Side-chain substitutions in a nanobody directed at a MoaD/ThiS family protein

The site on this MoaD/ThiS family protein, from the TACK group of archaea, poses a problem of mixed chemistry. Its strands expose valine, leucine and proline side chains, while arginines, glutamates and a glycine-containing loop lie close by. A binder has to cover the nonpolar surface without burying the neighboring polar groups unpaired. All structures and binding outcomes described here come from computation, and none has been measured.

Target sequence: MKVKARFVGSLRTLSGKEVLNLELQKPLSLLEVMKKIAKDRPKLRQSFAVLQPRKSRTAMLILVNGREVSVLNGLETTIKNGDEVVFVPVLHGG

Starting nanobody (VHH): EVQLVESGGGLVQAGGSLRLSCVASGISSGIYVYAWYRQPPGNERDWVATIVDDLKEYADSVKGRFTVSRDNAKNTLYLQMNSLEPEDTATYYCWDIVNKIWGQGTLVTVSS

Predicted structure:
């Protein structure tokens, strides 16, 4: 299976590339895809606060094929062949 | 406070074109993250397109026909709709993904 992970803004530096092309053996949840991406990328793992429960509020939006995950299944959203996952840093006041 | 106002809707014949605008006021800083949705009569809102900075994504039903763009100087999001079909008839909304704010919508009617 082929999946694209795209990083916007400052996240490009942390990921090392604007786009990572992922090969998966089977459909995975978004959370599992994020764990695979972060495995060898410690600075990116810090930005993925959802992987570190009890951290302060994350300032990141995640889109799957252009739709924000809160209108899908959140971190349980199934990622399948041809999907593109976009990670967007969001800075809010406070 | 961010507010969104859509315009440019109207009646158009199949095969025609329209350009929708969404003017944002109450400007917020950060990455520009907006979407277009549409609600056909009697149906739920369907995703049409998303723009994130310079990245653009489209629903399969509109790829090749619709183009999303922005003009930062005017704080305006555009949706260029070409080769319109009767199935494109809907109220079109812009959506600020960051602030979770909907516009009031603009009606597009495509006749045969």
């Amino acid at each position: 299976m082929k999946v694209k992970a795209r990083f916007v803004g400052s996240l490009r530096t942390l990921s090392g590339k604007e786009v990572l092309n992922l090969e998966l053996q089977k459909p995975l949840s978004l959370l599992e895809v994020m764990k695979k991406i972060a495995k060898d990328r410690p600075k990116l793992r810090q930005s993925f606060a959802v992987l570190q429960p009890r951290k302060s509020r994350t300032a990141m939006l995640i889109l799957v094929n252009g739709r924000e995950v809160s209108v899908l299944n959140g971190l349980e959203t199934t990622i399948k062949n041809g999907d593109e996952v976009v990670f967007v840093p969001v800075l809010h006041g406070g | 406070e961010v507010q969104l106002v859509e315009s440019g809707g109207g009646l158009v014949q199949a095969g025609g074109s329209l350009r929708l605008s969404c003017v944002a006021s109450g400007i917020s800083s950060g990455i520009y993250v907006y979407a277009w949705y549409r609600q056909p009569p009697g149906n739920e809102r369907d995703w049409v397109a998303t723009i994130v900075d310079d990245l653009k994504e489209y629903a399969d039903s509109v790829k090749g026909r619709f183009t999303v763009s922005r003009d930062n100087a005017k704080n305006t999001l555009y949706l260029q709709m070409n080769s319109l079909e009767p199935e494109d008839t809907a109220t079109y909304y812009c959506w600020d993904i960051v602030n979770k704010i909907w516009g009031q919508g603009t009606l597009v009617t495509v006749s045969s």

Residues are numbered sequentially along each chain, without an antibody numbering scheme. In the starting design, which is the first lead, nanobody I31 in CDR1, V52 and L55 in CDR2, and V98 in CDR3 cover the target's strands. Framework W47 and CDR2 residues T50 and E57 meet the target loop at G66. Nanobody D53 and K100 form salt bridges with target R12 and E68, respectively.

1. T50L/L55W is computed to be strongly unfavorable. In the current lead, T50 rests against target G66 and hydrogen-bonds to its backbone, while L55 lies against target R6 and V86. Leucine has no hydroxyl for such a bond, and tryptophan needs much more room. The candidate cannot be placed reliably on the target, so both explanations are inferences.

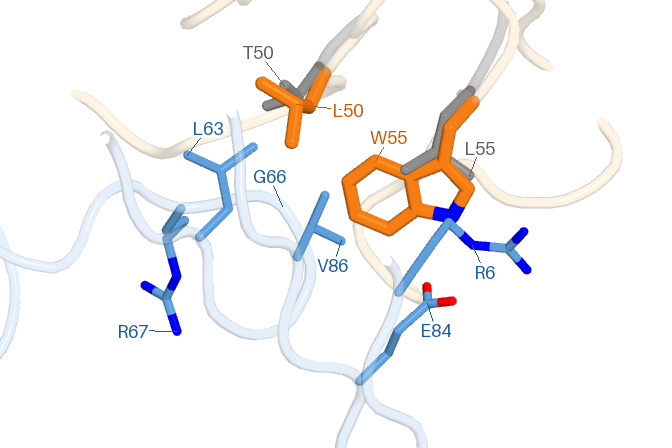
T50L/L55W is overlaid on the lead's pose near target R6, G66 and V86, with old side chains in gray, new ones in orange and target residues in blue. The close-ups each come from a single predicted structure, whose polar contacts are dashed; some don't hold up in repeat predictions, and the text doesn't count them.

2. L55D/I97K is expected to be a much weaker binder. Charges replace two aliphatic side chains, L55 against target R6 and V86, and I97 in CDR3 against target E68. Although each new charge has an opposite partner nearby, no dependable binding geometry emerges, which suggests that these potential ion pairs do not make up for lost nonpolar contact.

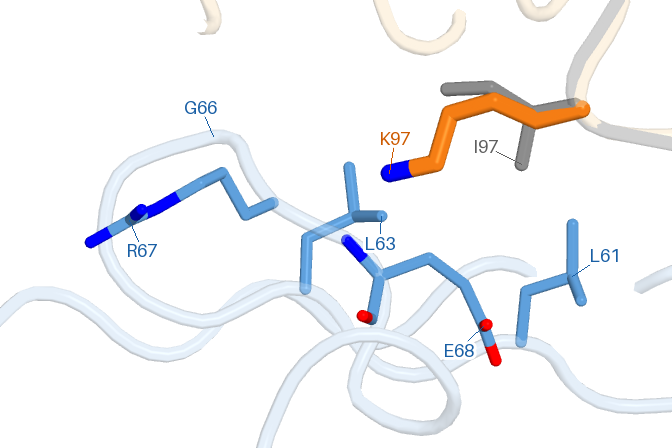
I97K is overlaid on the lead's pose beside target L61, L63 and E68.

3. I31T/L55A is computed to be unfavorable. The lead's I31 covers target V8, V88 and P89. Threonine is smaller and more polar, and alanine at 55 has little reach toward target R6 or V86. Either could reduce the buried nonpolar surface, though the bound arrangement is uncertain.

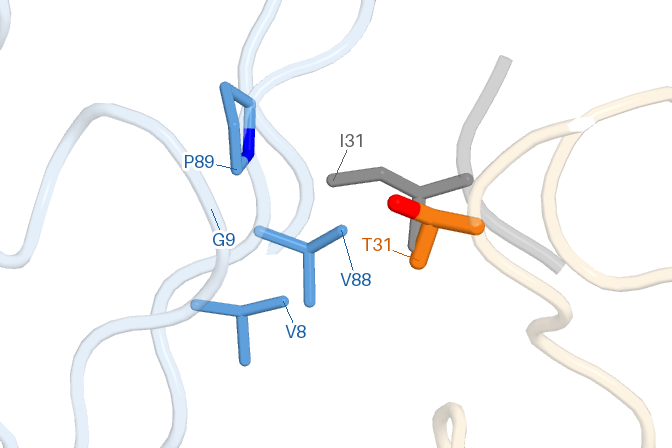
I31T is shown with target V8, V88 and P89.

4. With V52I/L55E, the nanobody is expected to be a weaker binder. Isoleucine adds a carbon where V52 already meets target V8 and V88, and glutamate puts a charge where L55 touches target V86. The complex is not predicted with confidence, and the two effects cannot be separated.

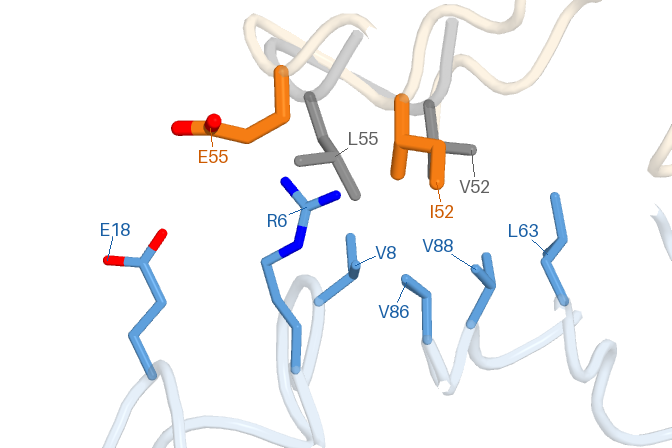
V52I/L55E is shown with target R6, V8, V86 and V88.

5. D53Y/I97V is computed to be roughly neutral and is not retained. Nanobody position 53 trades its salt bridge with target R12 for contact with V88, while V97 still touches target E68. In CDR1, I31 loses its contacts and V33 reaches target L61. The gains and losses appear to balance.

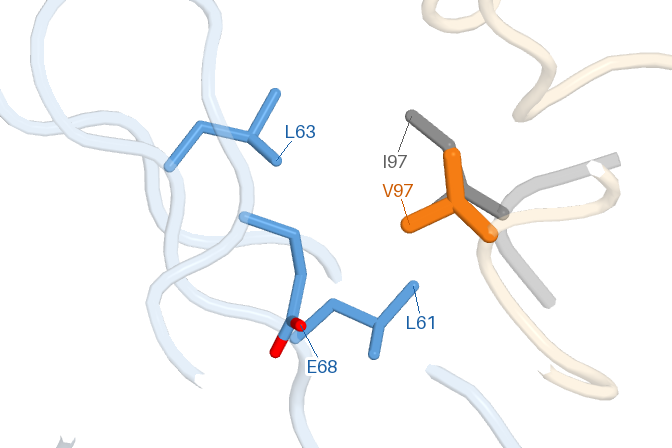
I97V is shown beside target L61, L63 and E68.

6. I31V/L55E is computed to be unfavorable. Valine shortens the side chain covering target V8, V88 and P89, and position 55 again becomes acidic. No reliable complex is obtained. Sharing L55E with candidate 4 casts suspicion on the glutamate, but neither candidate tests it alone.

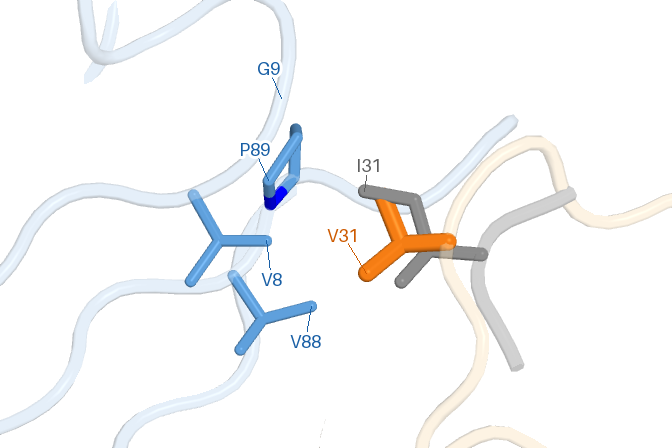
I31V is shown with target V8, G9, V88 and P89.

7. I31F/I97Y is expected to give a weaker binder. Aromatic rings replace the isoleucines that contact the target's V8, V88 and P89 patch and its E68. Large, rigid rings may fit these surfaces poorly, although there is no trustworthy model of the complex in which to locate a clash.

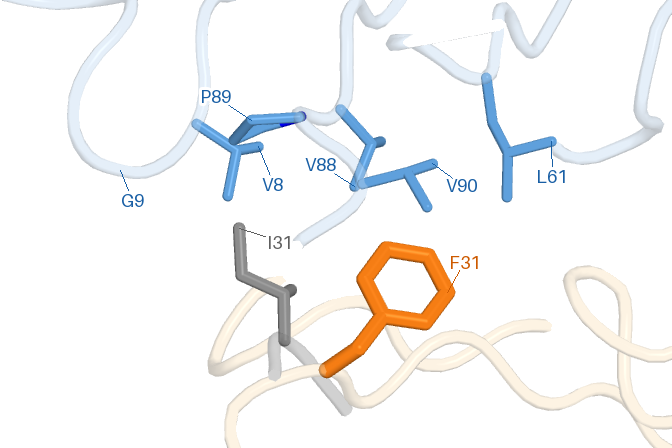
I31F is shown near target V8, L61, V88 and P89.

8. T50S/E57G is computed to be unfavorable. Both original residues lie against target G66. Serine keeps a hydroxyl, and glycine removes a negative charge close to target E84, yet the candidate's placement becomes uncertain. Reduced contact with the loop, or a more flexible CDR2, may outweigh any relief of repulsion.

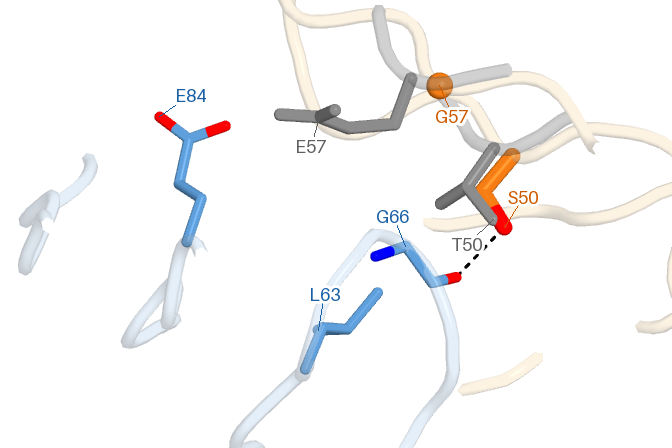
T50S/E57G is shown with target L63, G66 and E84.

9. D53E/K100R is computed to be favorable and becomes the current lead. In CDR3, R100 keeps the salt bridge to target E68 and adds a hydrogen bond to S70, as its broad guanidinium group allows. E53 touches target V8 in place of the former pairing with R12. Nanobody V33 and W95 also gain contacts with target L61 and V71, respectively. The benefit cannot be assigned to one substitution.

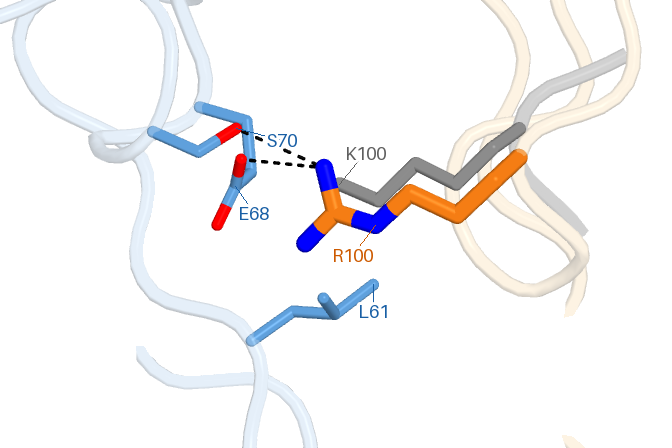
K100R is shown with target L61, E68 and S70.

10. V52M/I97V is expected to be a much weaker binder than the new lead. Methionine replaces a compact residue facing the target's strands, and valine shortens I97, which now touches target L61 as well as E68. No convincing bound orientation is found. Because I97V was tolerated in candidate 5, crowding by M52 is the likelier cause, although the backgrounds differ.

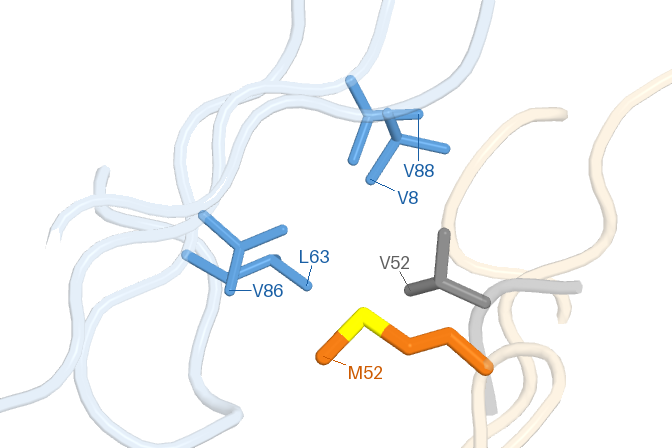
V52M is shown among target V8, L63, V86 and V88.

11. E57Y is expected to be a stronger binder and is carried forward. The glutamate touched target G66 but sat near the like charge of E84. Tyrosine spreads over target N65, G66, E84 and V86 and hydrogen-bonds to E84. This single substitution probably helps by exchanging repulsion for broader contact, even though nanobody W47 loses a hydrogen bond to the target G66 backbone.

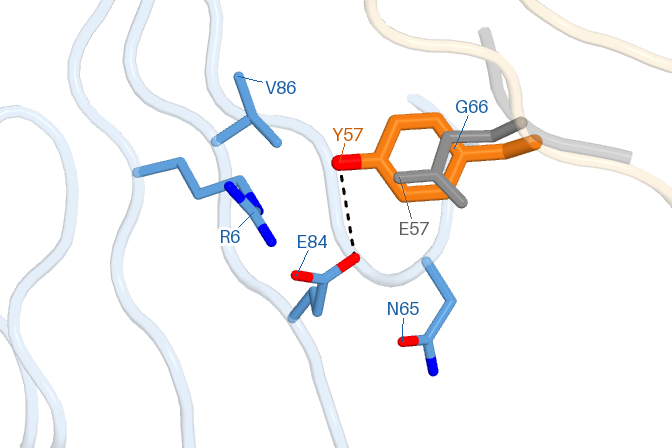
E57Y is shown with target N65, G66, E84 and V86.

12. Y57F is computed to make little difference, and tyrosine stays. Phenylalanine covers the same target residues but cannot hydrogen-bond to E84. The gain in candidate 11 therefore seems to come from the ring and the removal of the charge, with little owed to the hydroxyl.

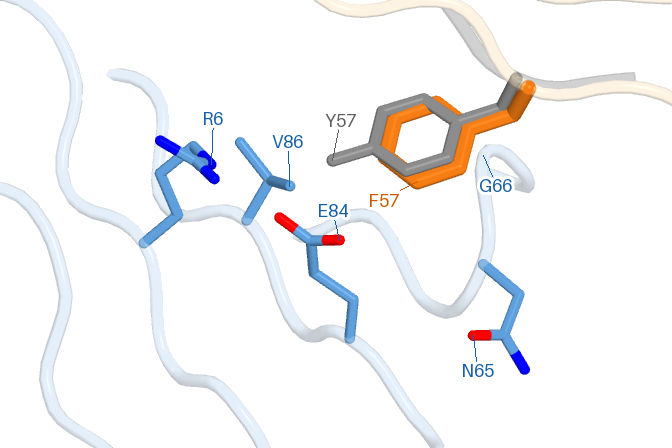
Y57F is shown beside target N65, G66, E84 and V86.

13. T50K/L55Y is computed to be highly unfavorable. A long cation replaces the threonine bonded to target G66, close to the positive R67, and a ring replaces the leucine against target R6 and V86. The binding mode is unresolved. As in candidate 1, enlarging both positions is poorly tolerated, and either could be responsible.

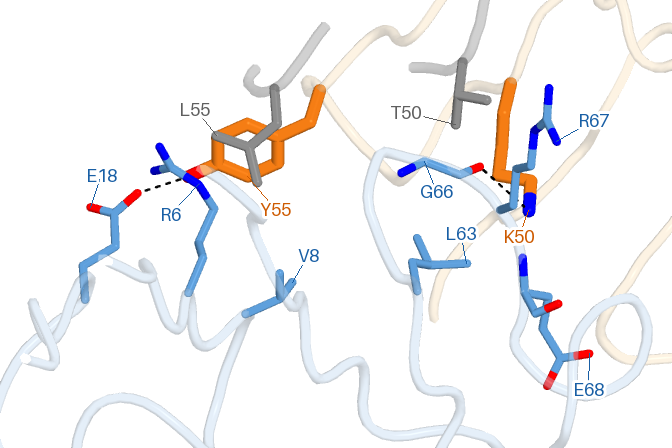
T50K/L55Y is overlaid on the lead's pose near target R6, G66 and R67.

14. The reversion R100K is expected to bind about as well as the current lead, which keeps arginine. Lysine preserves the salt bridge with target E68 and gives up the hydrogen bond to S70. That bond appears to add little here, which cautions against crediting it for the gain in candidate 9.

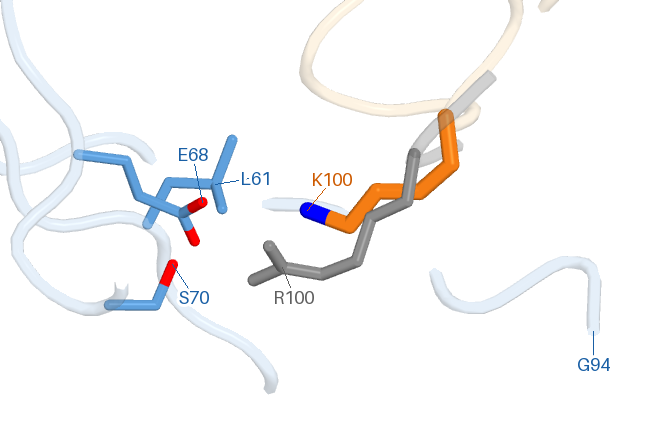
R100K is shown with target L61, E68 and S70.

15. I31L/R100K is computed to be about neutral and is set aside. L31 makes no persistent contact, whereas I31 covered target V8, V88 and P89. K100 only grazes target L61 and E68, in place of arginine's salt bridge and hydrogen bond. The contacts do not explain why these losses cost so little.

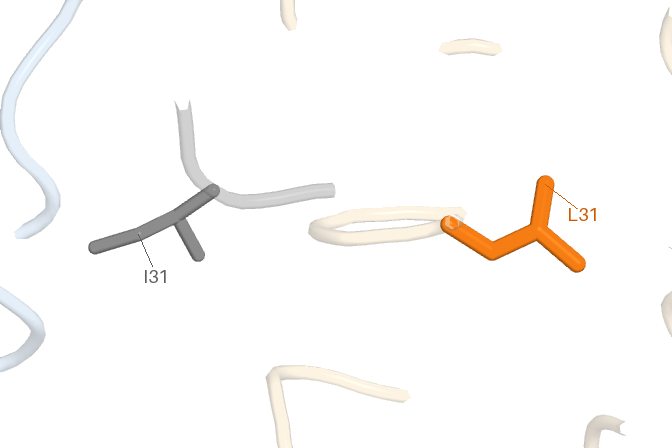
I31L is shown with the lead overlaid on the candidate's pose, and no target residue is near enough to be drawn.

16. L55V/I97L is computed to be favorable and gives the new current lead. V55 keeps contact with target R6 but not V86, and L97 keeps target L61 but not E68. Nanobody V98 also loses its contact with target L61. These losses do not account for the gain. Both side chains remain aliphatic, and their altered shapes may simply fit with less strain.

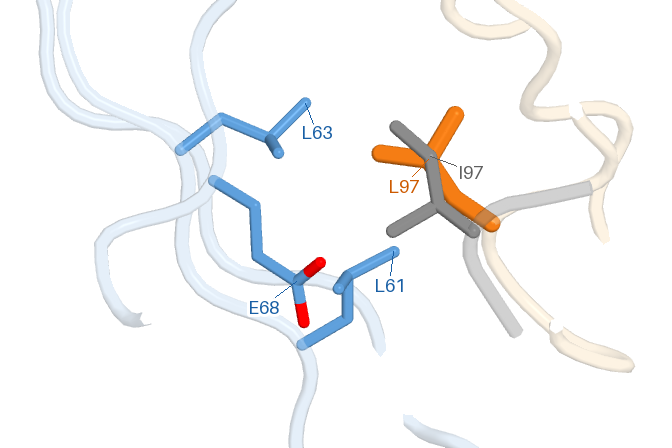
I97L is shown beside target L61, L63 and E68.

17. I31L/N99R leaves predicted binding essentially unchanged and is not kept. L31 here touches target V8 and P89 but misses V88, and position 99 in CDR3 has no lasting contact as either residue. Nanobody V52 gains contact with target V8, while L97 touches target E68 and W95 hydrogen-bonds to it, all without net benefit.

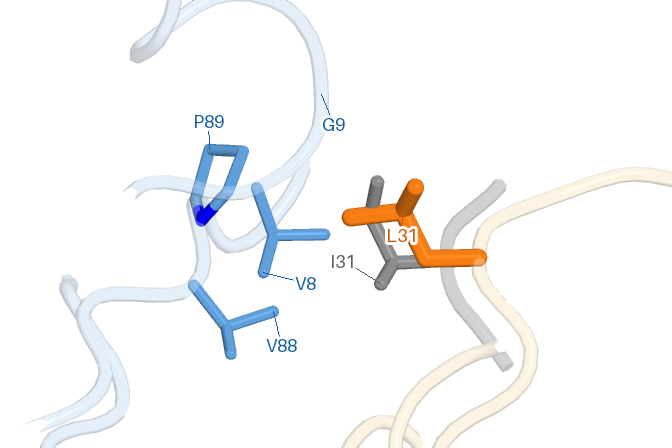
I31L is shown with target V8, V88 and P89.

18. V55L/L97M is expected to be neither a stronger nor a weaker binder, so the lead stands. L55 regains target V86, and the flexible M97 reaches target L61, L63 and E68. Nanobody V52 and E53 also meet target V8, and E53 forms a salt bridge with R12. Once again, added contacts do not translate into a better prediction.

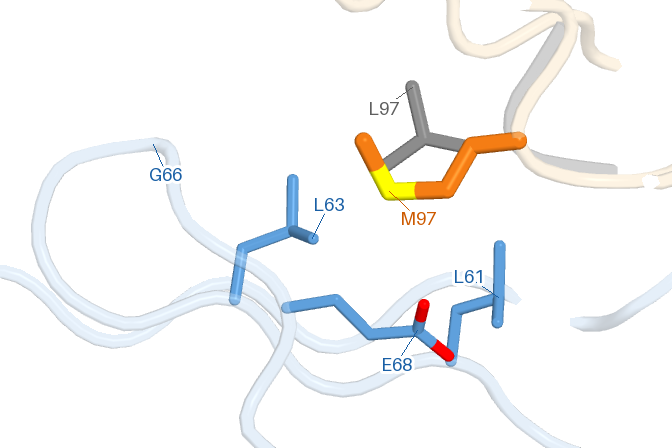
L97M is shown with target L61, L63 and E68.

19. S29G is computed to be neutral and is not adopted. S29 in CDR1 only brushes target L91, and glycine makes no sustained contact, consistent with a peripheral position that contributes little.

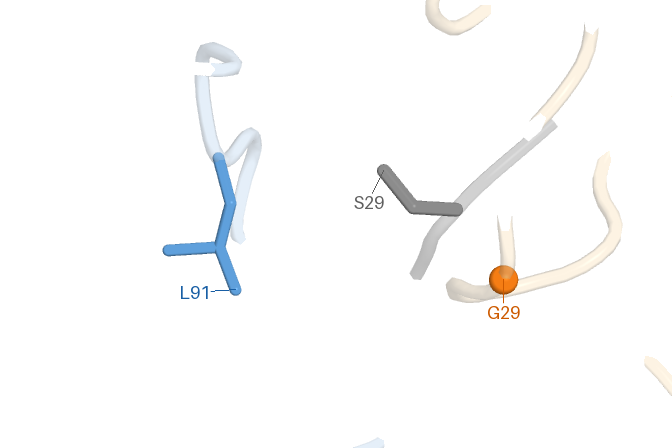
S29G is shown near target L91.

The best design overall is candidate 16, which carries D53E/L55V/E57Y/I97L/K100R. It is expected to be a much stronger binder than the starting nanobody, and its interface is predicted with confidence.

Final sequence: EVQLVESGGGLVQAGGSLRLSCVASGISSGIYVYAWYRQPPGNERDWVATIVEDVKYYADSVKGRFTVSRDNAKNTLYLQMNSLEPEDTATYYCWDLVNRIWGQGTLVTVSS

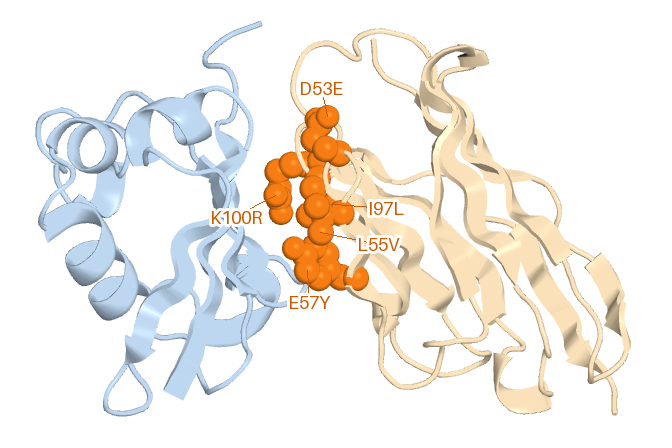
The final complex is shown with the target in pale blue, the nanobody in pale orange and the side chains that differ from the start as orange spheres.

The predictions favor a binder that covers this target's strands with moderately sized aliphatic side chains. Nanobody I31 lies on target V8, V88 and P89, with V33 on target V88, V55 on target R6 and L97 on target L61. Leucine at 31 or 55 and methionine at 97 are tolerated in the combinations tried. The clearest single preference is for an uncharged aromatic ring, tyrosine or phenylalanine, in place of glutamate at nanobody position 57, where it spans target N65, G66, E84 and V86. Nanobody W47 rests on target G66 and R67, and T50 supplies a hydrogen bond to the G66 backbone. At nanobody position 100, either arginine or lysine can pair with target E68, whereas a salt bridge from position 53 to target R12 appears dispensable.

The predictions disfavor an acidic side chain beside target E84. They also disfavor candidates that replace nanobody T50, enlarge V52, or put an acidic residue, an aromatic ring or alanine at 55, as well as those with threonine, valine or phenylalanine at 31, or lysine or tyrosine at 97. These latter cautions all rest on paired substitutions, so they apply more firmly to the combinations than to any one residue.